# Mutational analysis of a nanobody designed against a Kangiella Fis family protein

The target is a putative transcriptional regulator of the Fis family from Kangiella.

Target sequence: MTKTDKKTEKLIVKTLTDACHVLTDSVEGFEWLTHFVDYDAFPQSLEIVCIFDTEDSLSKALQEHQDSFIGSVISDKLQSINVPLKNHAKQINFDSEEACEKEHKGNWARRFLSQ

Starting nanobody, numbered sequentially: QVQLVESGGGLVQAGGSLRLSCAASGNIYSVNVWGWYRQTPGSQRELVATILIIFPFKAGNTNYVDSVKGRFTISGDNAKNTVYLQMSSLKPEDTAVYYCNLDLKKSRNTNSDSYWGQGTQVTVSS

All structures and binding effects described here are computed predictions, not experimental observations.

(1) Leu52Val shortens a CDR2 side chain of the binder that rests on target Trp108 and Ala109. The variant probably binds more loosely than the starting design, which remains the incumbent. Valine keeps Ala109 but loses Trp108, suggesting that it is too short for this patch.

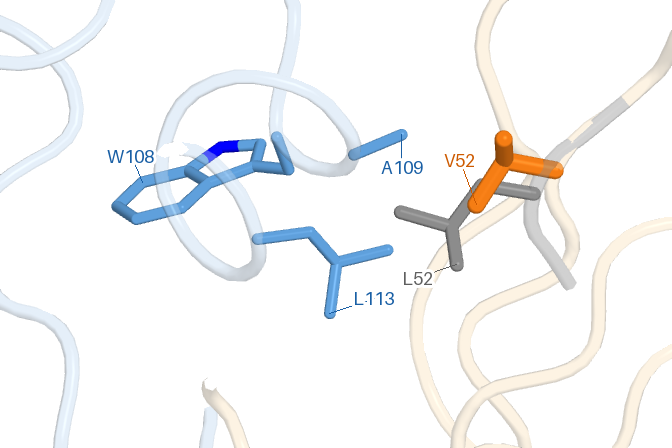
Leu52Val, with the old side chain in gray, the new one in orange and target Trp108, Ala109 and Leu113 in blue. The close-ups each come from a single predicted structure, whose polar contacts are dashed; some don't hold up in repeat predictions, and the text doesn't count them.

(2) Lys106Ile replaces a CDR3 lysine that forms a backbone hydrogen bond with target Val37 and a salt bridge with Asp38. The mutation is predicted to disfavor binding strongly. No reliable pose emerges, so the lost charge and disturbed backbone pairing are only possible causes.

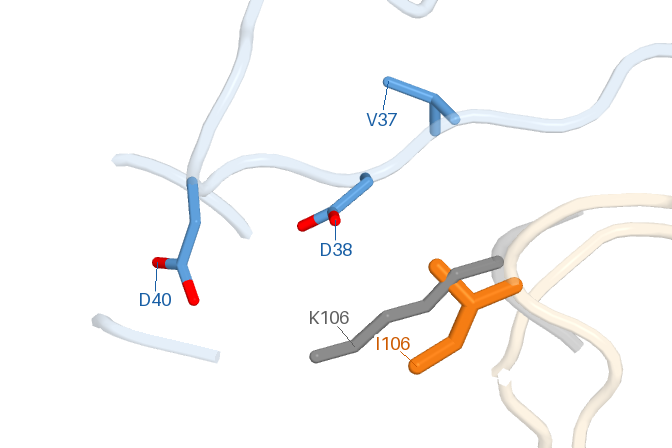
Lys106Ile beside target Val37, Asp38 and Asp40.

(3) Asn109His alters a CDR3 residue that only grazes target Phe112 and Leu113. Carrying it, the binder is expected to bind worse than the incumbent. Histidine brushes target Glu47 and Gln115, while binder Phe57 loses target Trp32. The faint local contacts offer no clear explanation.

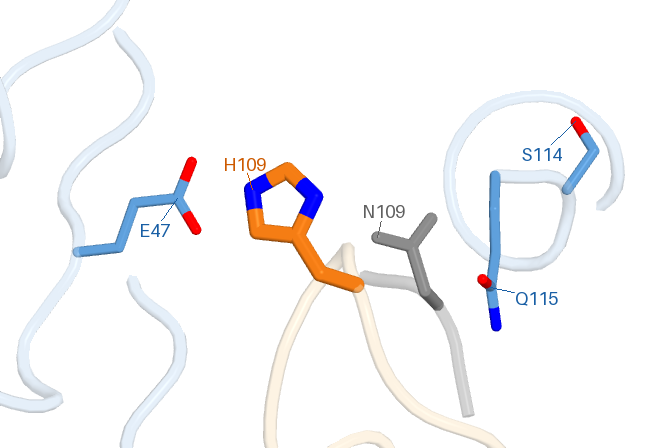
Asn109His with target Glu47, Ser114 and Gln115.

(4) Tyr29Phe removes the hydroxyl from a CDR1 ring lying against target Met1 and Tyr39. With this mutation, the modelled binder holds the target far less firmly. The complex cannot be placed with confidence, but the hydroxyl presumably matters, although no hydrogen bond is assigned to it.

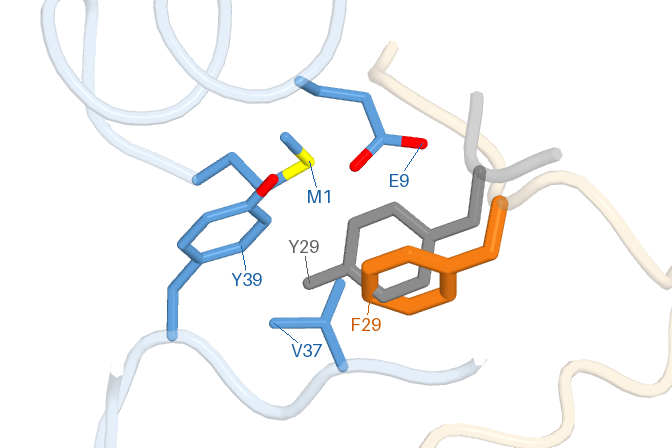
Tyr29Phe among target Met1, Glu9, Val37 and Tyr39.

(5) Leu52Phe puts an aromatic ring where the binder's leucine meets target Trp108 and Ala109. The variant is predicted to bind worse. Phenylalanine retains both partners and adds target Phe112, so wider contact is no guarantee of improvement. The ring may fit this surface less comfortably than an aliphatic chain.

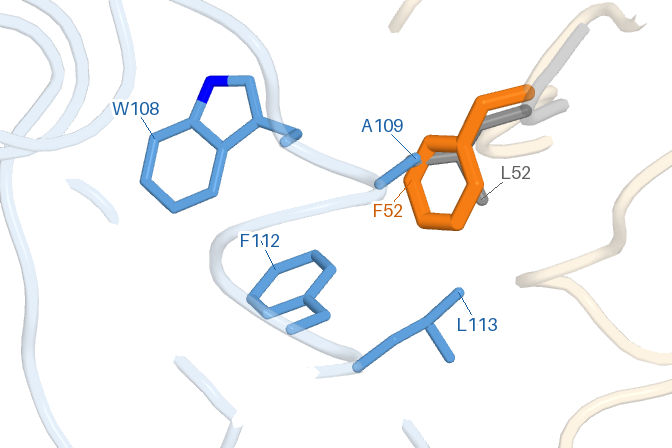
Leu52Phe with target Trp108, Ala109, Phe112 and Leu113.

(6) Leu52Pro exchanges the same leucine, the partner of target Trp108 and Ala109, for proline. Binding is probably far looser than the incumbent's. There is no dependable pose to inspect, but proline lacks an amide hydrogen and restricts the backbone, which could distort the base of CDR2.

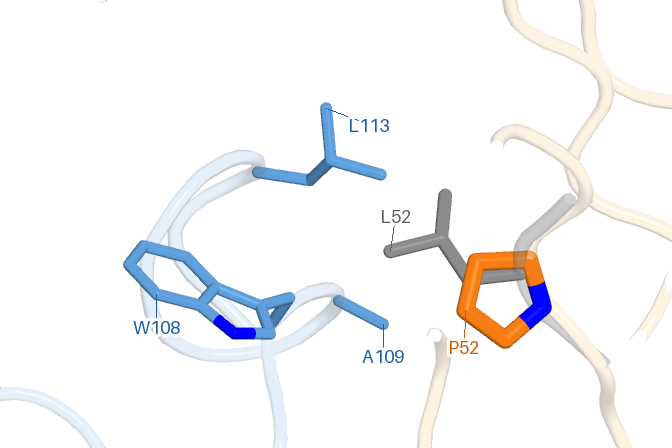
Leu52Pro laid onto the earlier design's pose, with target Trp108, Ala109 and Leu113.

(7) Ser30Leu enlarges a CDR1 residue in light contact with target Glu9, Thr34 and His35. The change is computed to disfavor binding heavily. The resulting geometry is uncertain, though a site that accommodates a small polar serine may have no room for leucine.

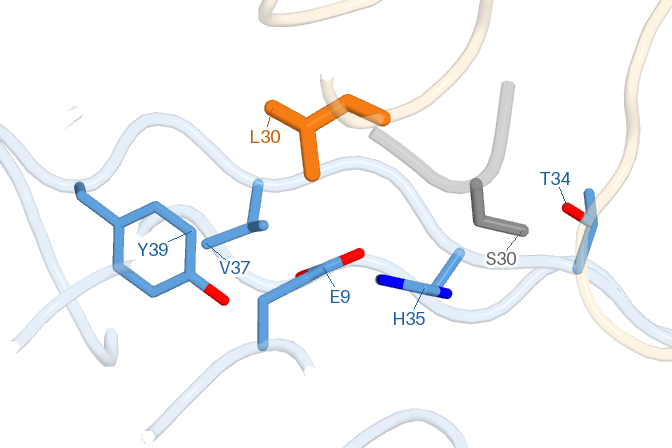
Ser30Leu near target Glu9, Thr34, His35, Val37 and Tyr39.

(8) Lys106Val places a short, branched side chain where the binder's lysine engages target Val37 and Asp38. Carrying valine, the binder is predicted to bind far worse than the incumbent. As with isoleucine, no trustworthy pose results, consistent with a need for lysine's flexibility or charge.

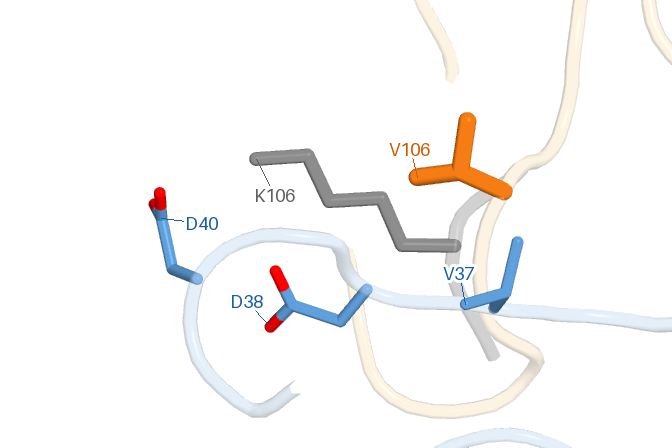
Lys106Val beside target Val37, Asp38 and Asp40.

(9) Lys106Tyr substitutes a large polar aromatic for that lysine, again next to target Val37 and Asp38. With tyrosine, the binder is expected to hold the target much less firmly. The pose is again unresolved. Tyrosine is not β-branched, so branching alone seems unlikely to explain the losses at this position.

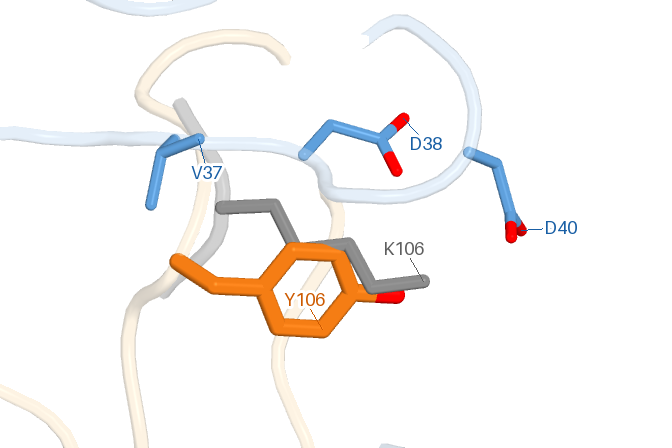
Lys106Tyr beside target Val37, Asp38 and Asp40.

(10) Ile28Glu introduces an acid at a CDR1 position with no persistent target contact. The variant is modelled as binding worse. Glutamate lies against target Lys6 without forming a salt bridge, while binder Asn27 loses that lysine and binder Val31 loses target Thr34. A shift of the loop may cost more than the new contact returns.

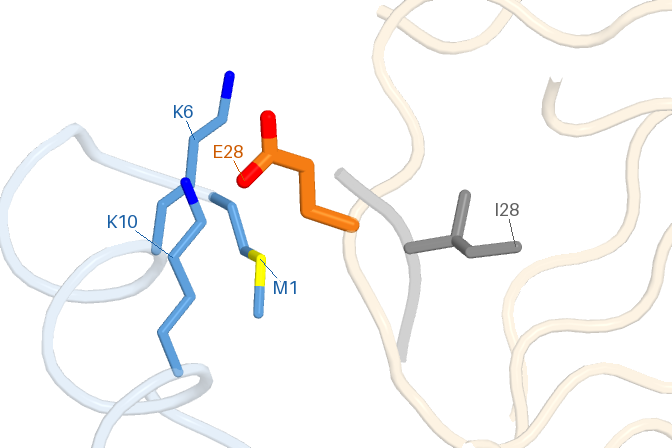
Ile28Glu with target Met1, Lys6 and Lys10.

(11) Tyr29Met trades the binder's ring against target Met1 and Tyr39 for a flexible thioether. The predicted binding is far looser than that of the incumbent, still the starting design. Methionine keeps both partners and adds target Val37, so the contacts do not explain the loss. Taken with round 4, the result suggests a specific need for tyrosine.

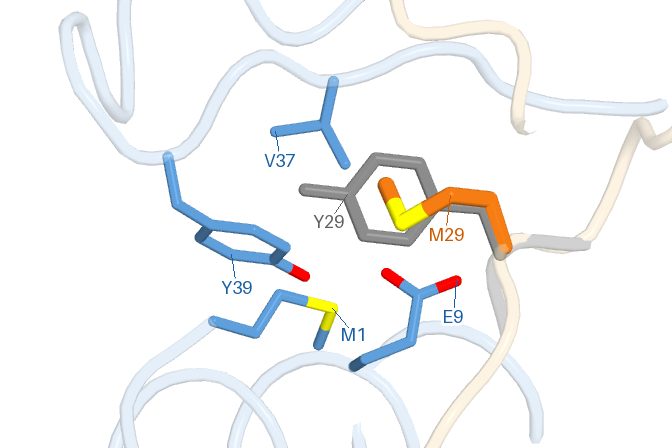
Tyr29Met among target Met1, Glu9, Val37 and Tyr39.

(12) Phe55Pro replaces a CDR2 ring that scarcely reaches target Val13. The mutation is predicted to favor binding, and the variant becomes the incumbent. Pro55 rests on target His35, and its backbone hydrogen-bonds to target Thr34. Elsewhere, binder Val31, Ser107 and Arg108 gain target Phe112, Glu47 and Asn93, respectively, while binder Asn27 loses target Lys6. Proline may hold the loop in a shape that presents its backbone to the target strand.

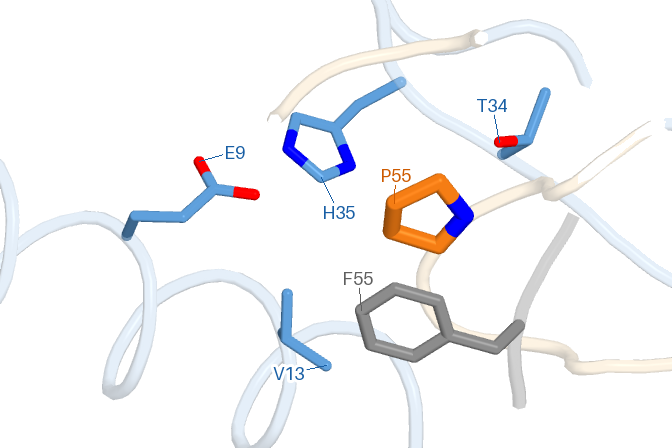
Phe55Pro with target Glu9, Val13, Thr34 and His35.

(13) Ile54Ala trims the adjacent CDR2 residue, which in the incumbent touches target Trp32 and Phe112. Carrying alanine, the binder is computed to bind better, and the mutation is retained alongside Phe55Pro. Ala54 gives up those contacts but sits against target Thr34 and hydrogen-bonds to it through its backbone, while binder Pro55 gains a main-chain hydrogen bond with target His35. Removing bulk plausibly lets the loop settle closer to the strand.

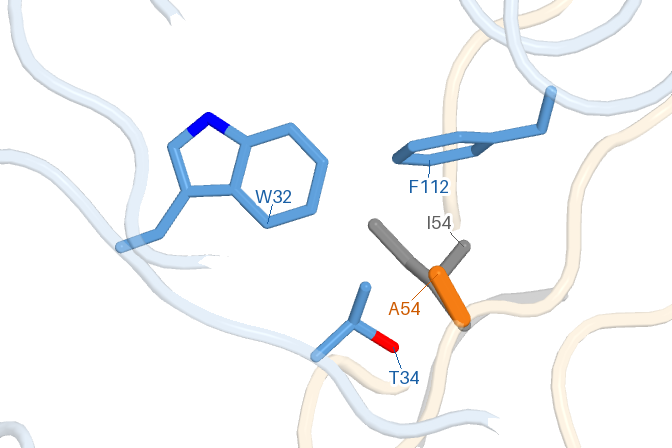
Ile54Ala with target Trp32, Thr34 and Phe112.

(14) Ser30Met lengthens the CDR1 serine, which now hydrogen-bonds to the backbone of target Val37. With methionine, the binder is predicted to hold the target far less firmly. The new side chain touches target Glu9, His35 and Val37, but the hydrogen bond is gone, and binder Tyr29 loses target Glu9, Val37 and Tyr39. Bulk here seems to displace the tyrosine, outweighing gains such as a salt bridge from binder Lys106 to target Asp38.

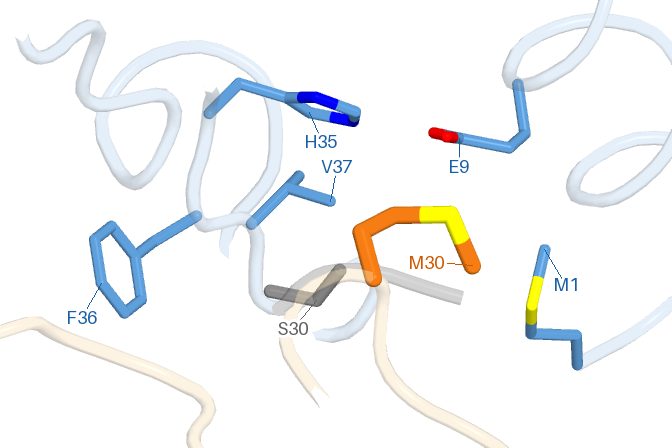
Ser30Met among target Met1, Glu9, His35, Phe36 and Val37.

(15) Phe57Ile makes an aliphatic residue of the CDR2 ring that leans on target Trp32. Predicted binding is indistinguishable from the incumbent's, and the mutation is not kept. Isoleucine contacts target Cys20, Trp32 and Leu33, while binder Asn61 loses its hydrogen bond to the backbone of target Trp108. Hydrophobic character may suffice here without aromaticity.

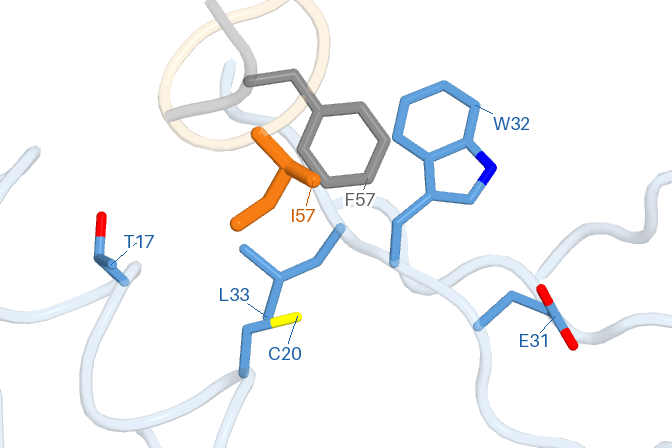
Phe57Ile with target Thr17, Cys20, Glu31, Trp32 and Leu33.

(16) Thr110Tyr enlarges a CDR3 residue that just brushes target Gln115. Its computed influence on binding is neutral, and the incumbent stands. Tyrosine finds no stable partner, and binder Asn111 loses its hydrogen bond to Gln115, suggesting that this edge of the interface contributes little.

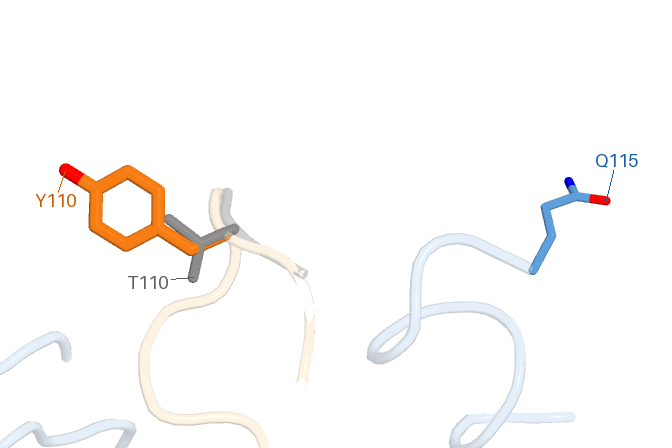
Thr110Tyr with target Gln115.

(17) Leu52Ile moves the branch point of the binder's leucine, which now contacts target Trp108, Ala109 and Phe112. Carrying isoleucine, the binder is expected to bind like the incumbent, so leucine stays. The same partners are retained, and binder Arg108 gains contacts with target Glu47 and Asn93 without evident benefit. Aliphatic size seems to matter more than branching, although the other substitutions here were made in the starting design.

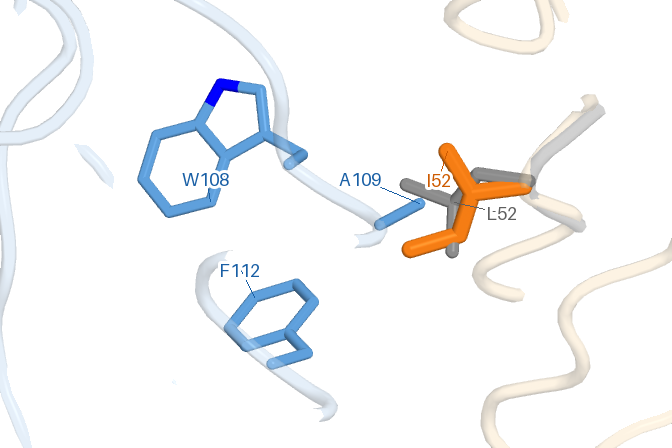
Leu52Ile with target Trp108, Ala109 and Phe112.

(18) Ala54Tyr places a large ring at the CDR2 position whose alanine touches and hydrogen-bonds to target Thr34. The variant is predicted to bind worse. Tyrosine lies against target Trp32 and Thr34, but the hydrogen bond disappears, as do those between binder Pro55 and target His35. This supports the inference that bulk here keeps the loop backbone off the strand.

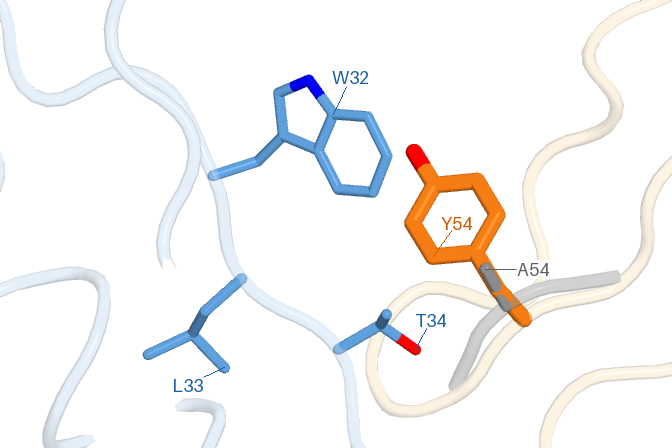
Ala54Tyr with target Trp32, Leu33 and Thr34.

The best design overall is that of round 13, carrying Phe55Pro and Ile54Ala. It is predicted to bind far better than the starting nanobody, and its interface is modelled with confidence.

Final sequence: QVQLVESGGGLVQAGGSLRLSCAASGNIYSVNVWGWYRQTPGSQRELVATILIAPPFKAGNTNYVDSVKGRFTISGDNAKNTVYLQMSSLKPEDTAVYYCNLDLKKSRNTNSDSYWGQGTQVTVSS

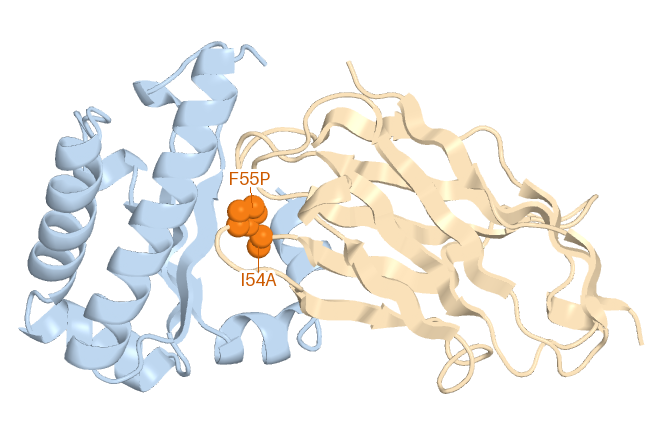
The whole final complex, with the target in pale blue, the binder in pale orange and the side chains of binder Ala54 and Pro55 as orange spheres.

The predictions favor a binder that hydrogen-bonds closely along the target segment from Thr34 to Val37. In CDR2, this calls for a small residue at position 54 and proline at 55, whose backbones engage target Thr34 and His35. Binder Ser30 and Lys106 both bond to the backbone of target Val37, and binder Tyr29 lies among target Met1, Glu9, Val37 and Tyr39. Lysine is preferred to every alternative tried at 106, although the final model lacks its salt bridge to target Asp38, so charge may not be the whole reason.

Hydrophobic contacts flank this segment. Target Trp108, Ala109 and Phe112 are best served by leucine or isoleucine at binder position 52, and target Trp32 accepts phenylalanine or isoleucine at binder position 57. Within the binder, the predictions argue against bulk at 30 or 54, replacement of Tyr29 or Lys106, and valine, phenylalanine or proline at 52. They also disfavor glutamate at 28 and histidine at 109, even though the original residues there make little or no contact with the target.